# Mutating a minibinder against a PRC-barrel protein

The target was the PRC-barrel domain containing protein from Bradyrhizobium erythrophlei.

Target sequence: MSASSNGDKRGMNILRELHAAEQDLVGRTVVLTDGTAGTIDDVFLDDEHGLRISIRGHEGRWPISTVKHIES

Starting binder sequence: NEEEEEEEEELKEIYEMKKMMLKIIKMLIEMLKKNGLSPEAIERLEKIYNELKSEEIDSYKKLKSFQKMILQVIIPIIKEIEELEEEEQ

Every structure and binding outcome described here was predicted by computer, not measured.

## Trial 1: Met27 to Asp

Replacing Met27 with Asp in the binder's first helix weakened predicted binding. Methionine had rested against target Arg10 and Gly11, whereas aspartate formed a salt bridge with Arg10. The new ion pair apparently could not repay the lost packing.

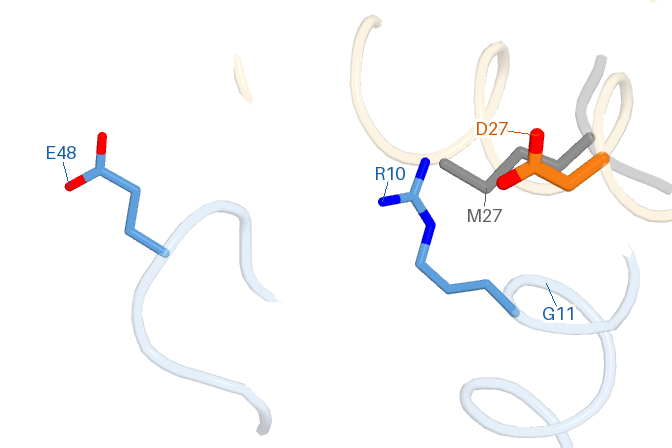
Binder Met27 (old side chain, gray) to Asp (new, orange), with target Arg10, Gly11 and Glu48 (blue). Only one of the repeated predictions is pictured each time, with dashes for its possible hydrogen bonds; the text follows the consensus of the predictions, so the two can differ.

## Trial 2: Ile70 to Val, Leu71 to Ile, Glu82 to Gln

Predicted binding was weaker with these mutations in the binder's third helix. Position 70 still only grazed target Leu15, position 71 kept target Leu18 but traded Leu15 for His19, and Gln82 lost the salt bridge to target Arg16. Their individual effects could not be separated.

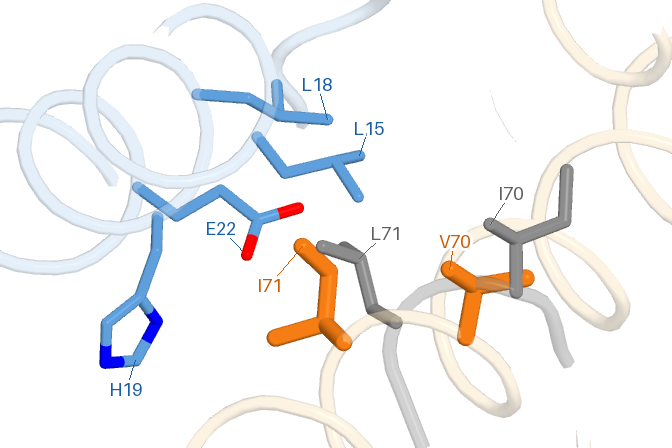
Leu71 to Ile and Ile70 to Val, with target Leu15, Leu18 and His19.

## Trial 3: Ile24 to Val

Changing Ile24 to Val in the binder's first helix strengthened predicted binding. Valine, one carbon smaller, kept the hydrophobic contacts with target Ile14, Leu15 and Leu45, while binder Gln67 gained a hydrogen bond to target Glu22. The smaller side chain may have let the helices settle more comfortably. This became the working design.

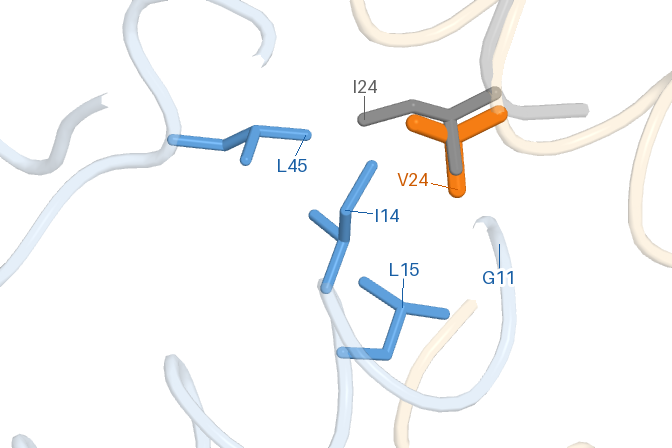
Ile24 to Val, with target Ile14, Leu15 and Leu45.

## Trial 4: Ile75 to Phe

With Phe replacing Ile75 in the binder's third helix, predicted binding was weaker. Either side chain lay against target His19, but binder Met20 lost its packing with target Leu45, and binder Gln67 its hydrogen bond to target Glu22. The ring may have disturbed the fit elsewhere.

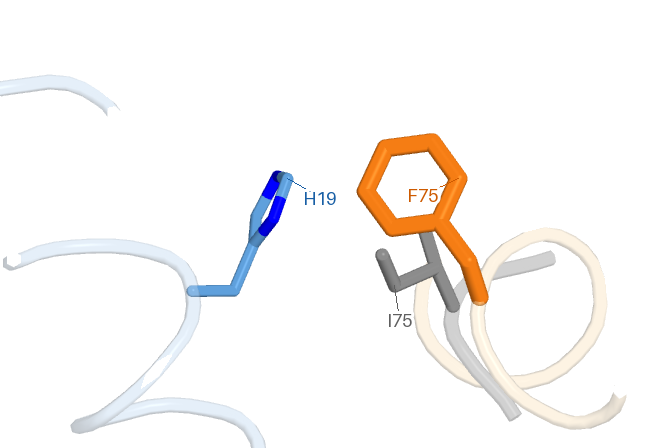
Ile75 to Phe, with target His19.

## Trial 5: Ile75 to Asn

Asn at the same position made predicted binding much weaker. The polar side chain hardly reached target His19, and binder Met20 and Val24 lost their packing against target Leu45. Position 75 seemed to need more nonpolar bulk.

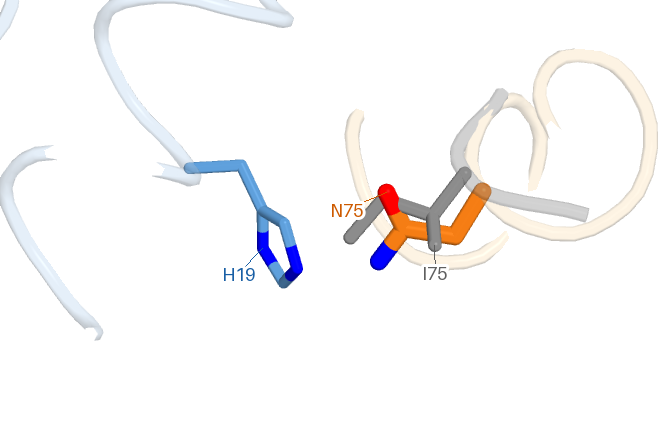
Ile75 to Asn, with target His19.

## Trial 6: Glu16 to Arg, Ile74 to Tyr, Ile75 to Phe

Together, these binder mutations gave stronger predicted binding. In the first helix, Glu16 had only brushed target Asp46; arginine formed salt bridges with target Asp46 and Glu48, despite the target's positive Arg52 nearby. In the third helix, Tyr74 kept target Leu15 and also reached Met12 and Arg16, while binder Phe75 stayed against target His19.

Charge matching and broader packing were both plausible causes, but neither was isolated. Phe75 had been unfavorable alone, so it may simply have been carried along. All three mutations joined Val24 in the working design.

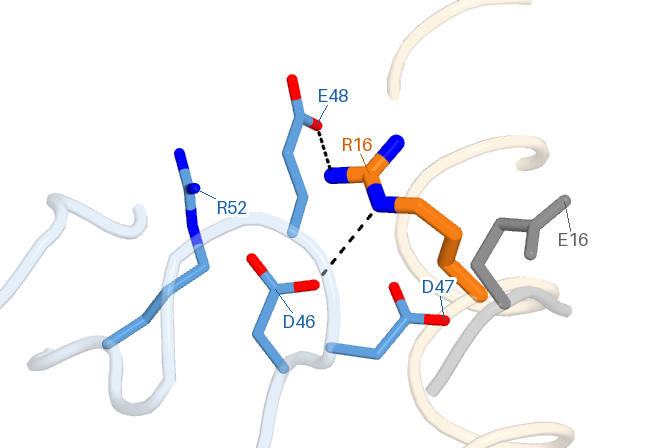
Glu16 to Arg, with target Asp46, Glu48 and Arg52.

## Trial 7: Met31 to Phe, Pro39 to Lys, Ile78 to Leu

Predicted binding stayed about the same, and the mutations were not kept. Binder position 31 exchanged target Asp8 for Lys9, and positions 31 and 78 both still touched target Met12, which seemed to accept different hydrophobic partners. Position 39, in the binder's second helix, had no lasting target contact before or after.

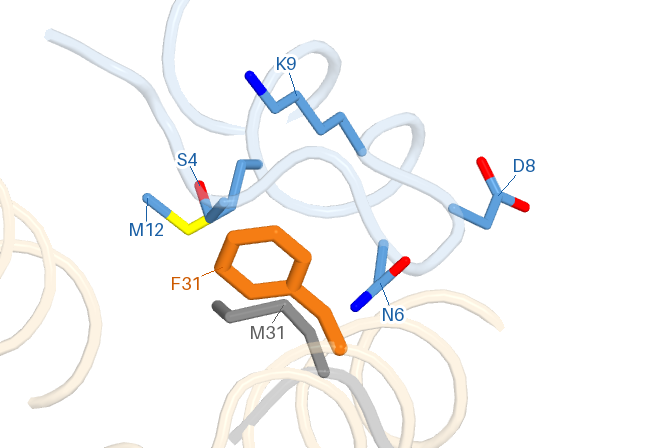
Met31 to Phe, with target Asp8, Lys9 and Met12.

## Trial 8: Lys64 to Tyr

Substituting Tyr for Lys64 in the binder's third helix greatly weakened predicted binding. Lysine had formed salt bridges with target Glu22 and Asp42. Tyrosine preserved the packing against target Asp42 and Phe44 and hydrogen-bonded to Asp42, so the missing positive charge was the likely problem.

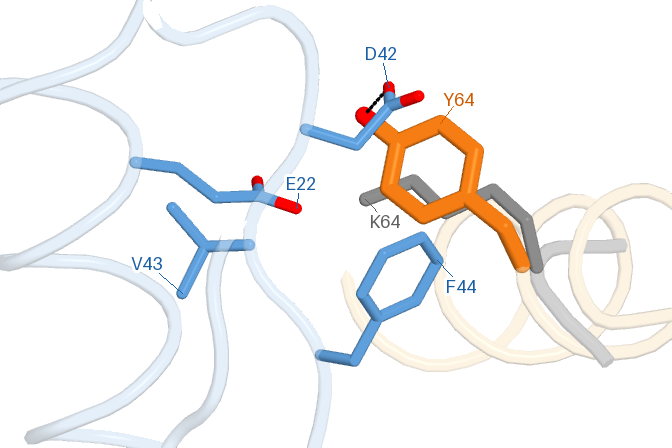
Lys64 to Tyr, with target Glu22, Asp42 and Phe44.

## Trial 9: Gln67 to Phe

Predicted binding was far weaker with Phe at third-helix position 67. Glutamine had nestled against target Leu18 and Phe44 and hydrogen-bonded to the backbone of target Val43 and Leu45. A phenyl ring cannot make those bonds, a probable cause, although the variant could not be placed reliably.

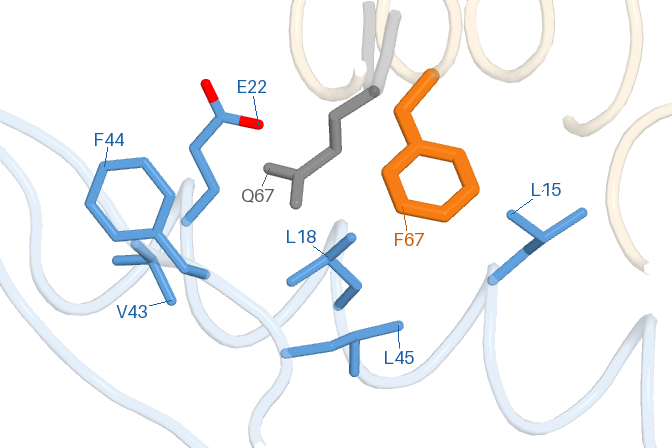
Gln67 to Phe, with target Leu18, Val43, Phe44 and Leu45.

## Trial 10: Val24 to Tyr, Tyr60 to Gln, Lys64 to Tyr

This combination left predicted binding much weaker, with no dependable model of the complex. Binder Val24 had sat against target Ile14 and Leu15, where tyrosine might be crowded, and binder Tyr60 against target Phe44 and Arg61. Since Lys64 to Tyr was very damaging alone, the other mutations could not be judged.

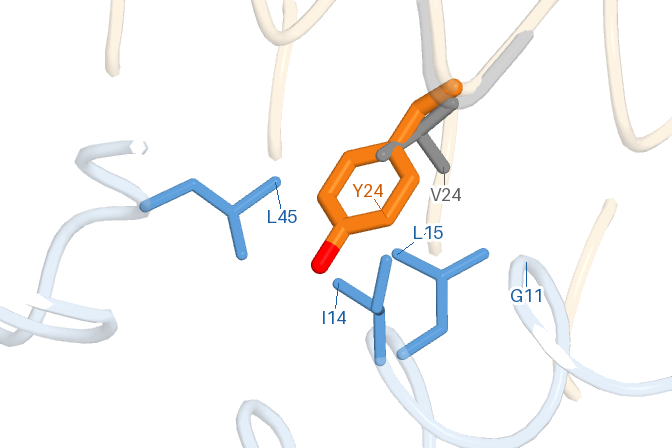
Val24 to Tyr, laid onto the earlier design's pose, with target Ile14, Leu15 and Leu45.

## Trial 11: Met20 to Leu, Asn35 to Leu, Glu88 to Asp

Weaker predicted binding followed these mutations. In the binder's first helix, position 20 kept target Asp47 but exchanged Ile14 for Leu45 and Asp46, and position 35 lost a glancing contact with target Asp8. Binder Asp88 lacked glutamate's hydrogen bond to the target's Met1 backbone. No single cause was established.

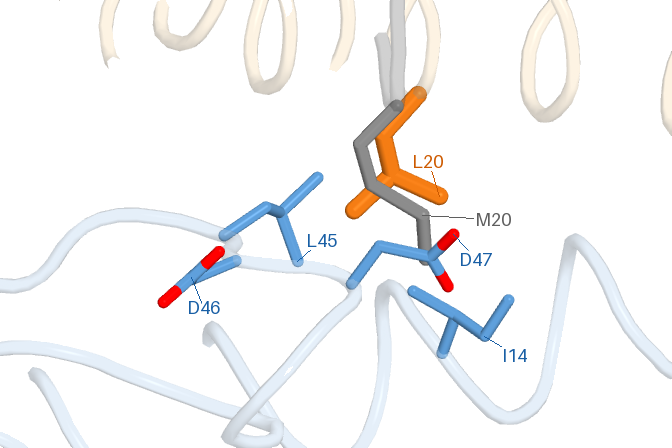
Met20 to Leu, with target Ile14, Leu45, Asp46 and Asp47.

## Trial 12: Tyr60 to Trp, Lys64 to Asn, Leu84 to Val

These third-helix mutations made predicted binding far weaker, and the binder's placement became uncertain. Asn64 removed the charge facing target Glu22 and Asp42, a likely cost, although the larger Trp60 might also have fitted poorly against target Phe44 and Arg61. Binder Leu84 had made no consistent target contact.

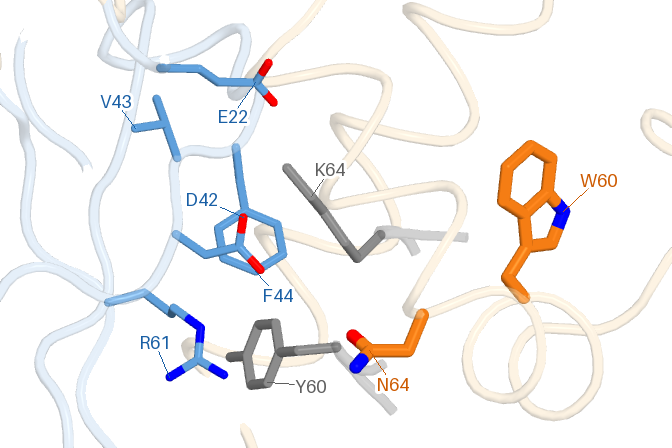
Lys64 to Asn and Tyr60 to Trp, laid onto the earlier design's pose, with target Glu22, Asp42, Phe44 and Arg61.

## Trial 13: Met31 to Phe

On its own, Met31 to Phe left predicted binding essentially unchanged. This first-helix position again kept target Met12 and swapped Asp8 for Lys9. Binder Arg16 lost its salt bridge to target Glu48, suggesting that this pair was dispensable or offset by new contacts.

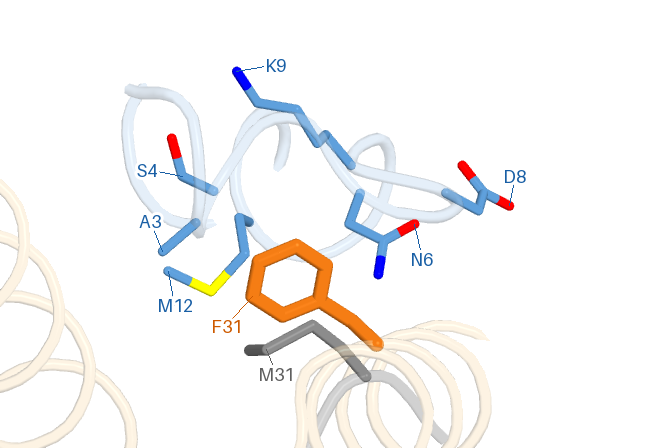
Met31 to Phe, with target Asn6, Asp8, Lys9 and Met12.

## Trial 14: Leu71 to Lys

When binder Leu71 became Lys, predicted binding was much weaker. Leucine had covered target Leu15 and Leu18; lysine instead formed a salt bridge with target Glu22. As in the first trial, an ion pair seemed a poor substitute for nonpolar packing.

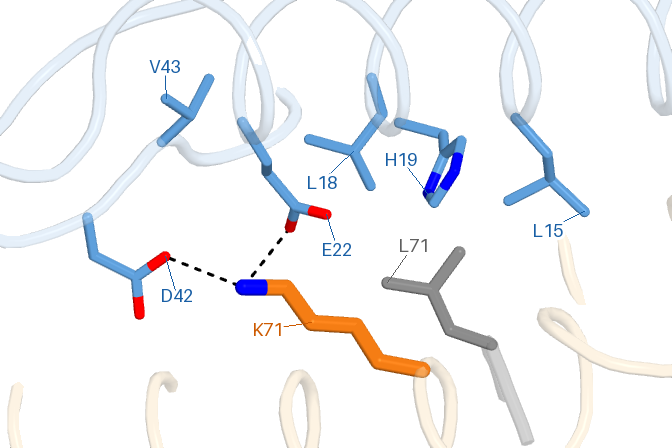
Leu71 to Lys, with target Leu15, Leu18 and Glu22.

## Trial 15: Glu88 to Arg

Reversing the charge at position 88, near the binder's C-terminus, made no appreciable difference to predicted binding. Arginine lost the hydrogen bond to the target's Met1 backbone and found no stable partner, so that bond probably mattered little.

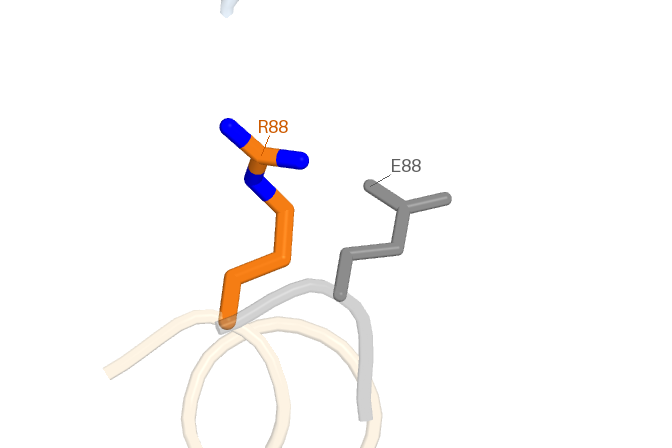
Glu88 to Arg, with the old binder laid onto the new pose and no target residue close enough to draw.

## Trial 16: Glu13 to Asp

Predicted binding held about level when Glu13, in the binder's first helix, became Asp. The shorter side chain gave up its packing and salt bridge with target Arg52, which apparently contributed little.

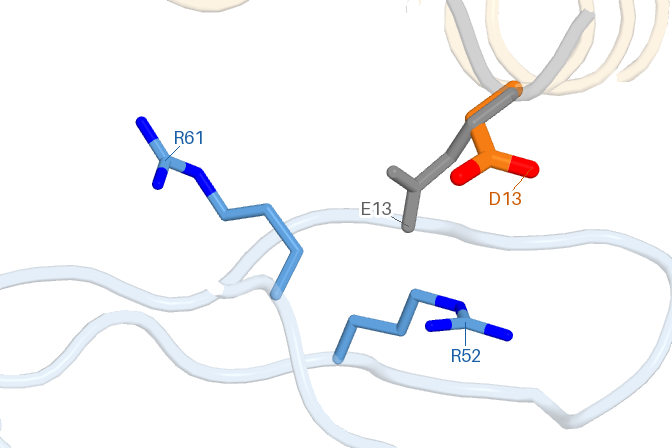
Glu13 to Asp, with target Arg52 and Arg61.

## Trial 17: Glu88 to Tyr

Tyr in place of binder Glu88 left predicted binding much as it was. The hydrogen bond to target Met1 again disappeared without replacement, reinforcing the view that this position was peripheral.

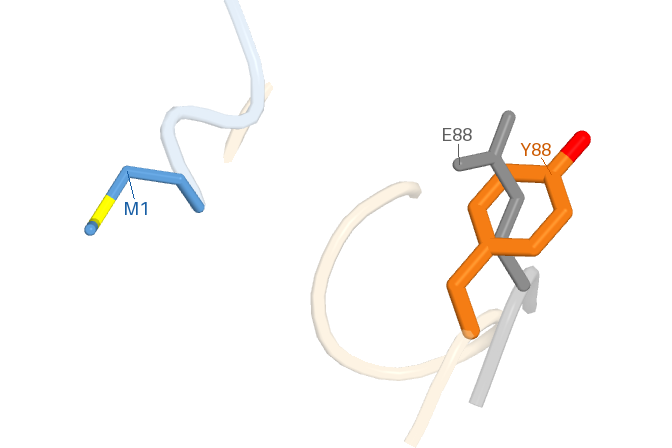
Glu88 to Tyr, with target Met1.

## Trial 18: Val24 to Met, Met27 to Asp, Phe75 to His

Predicted binding became far weaker with this set. Binder Met24 added contacts with target Gly11 and Leu45, binder Asp27 left target Arg10 and hydrogen-bonded to the Gly11 backbone, and binder His75 remained on target His19. The binder shifted, and its Arg16 lost the salt bridge to target Asp46. Extra bulk at position 24 may have contributed, but Asp27 had already been unfavorable alone.

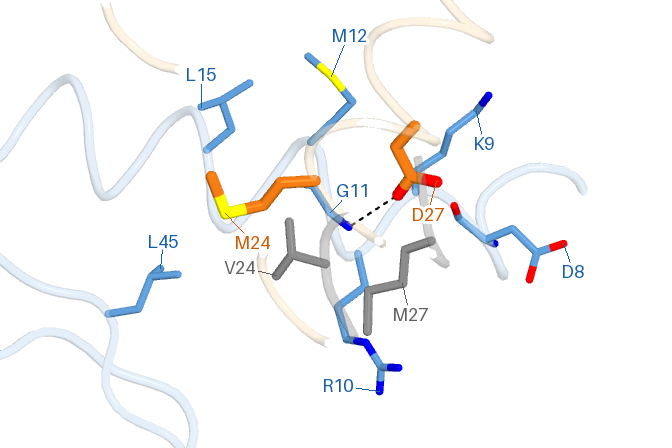
Val24 to Met and Met27 to Asp, with target Arg10, Gly11, Leu15 and Leu45.

## Trial 19: Gln67 to Trp

Exchanging binder Gln67 for Trp sharply weakened predicted binding, and no trustworthy arrangement emerged. Like phenylalanine, bulky tryptophan presumably could not reproduce glutamine's hydrogen bonds to the backbone of target Val43 and Leu45.

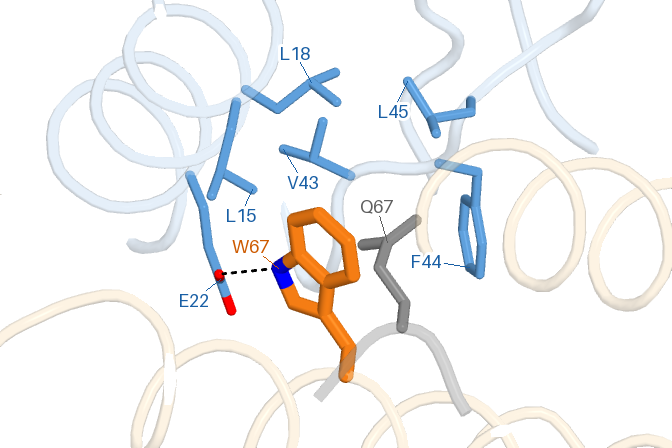
Gln67 to Trp, with target Leu18, Val43, Phe44 and Leu45.

## The final design and what the target wants

The best design came from trial 6 and carried Glu16 to Arg, Ile24 to Val, Ile74 to Tyr and Ile75 to Phe. Its predicted binding was much stronger than the starting binder's, and its interface was modelled with confidence.

Final binder sequence: NEEEEEEEEELKEIYRMKKMMLKVIKMLIEMLKKNGLSPEAIERLEKIYNELKSEEIDSYKKLKSFQKMILQVYFPIIKEIEELEEEEQ

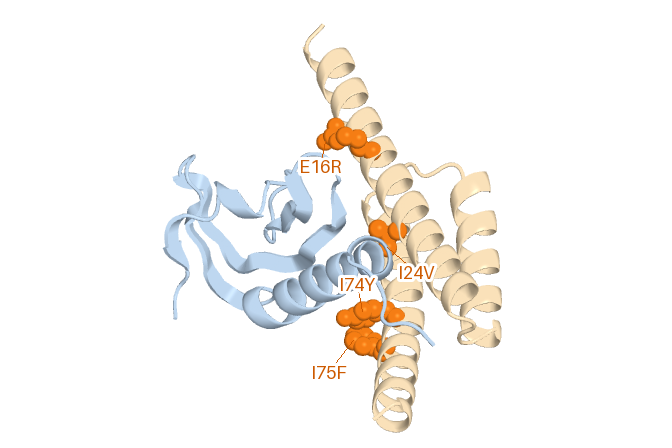
The final complex, with the target pale blue, the binder pale orange and side chains that differ from the start as orange spheres.

The predictions favor a binder that keeps its polar anchors: positive Lys64 facing target Glu22 and Asp42, and Gln67, whose amide can both donate and accept hydrogen bonds, facing the backbone of target Val43 and Leu45. Along the target helix from Arg10 to His19, they favor nonpolar packing from the binder's small Val24, flexible Met27, Leu71 and a sizeable hydrophobic residue at 75. Binder Arg16 beside target Asp46 and Glu48, with binder Tyr74 across target Met12, Leu15 and Arg16, is favored as part of a set with Phe75.

Binder positions 13, 31 and 88 tolerated the substitutions tried. The predictions argue against removing the charge at 64, placing aromatic rings at 67, trading packing for salt bridges at 27 or 71, and putting a small polar residue at 75. Larger residues at 24 also look risky, although they were tried only alongside other mutations.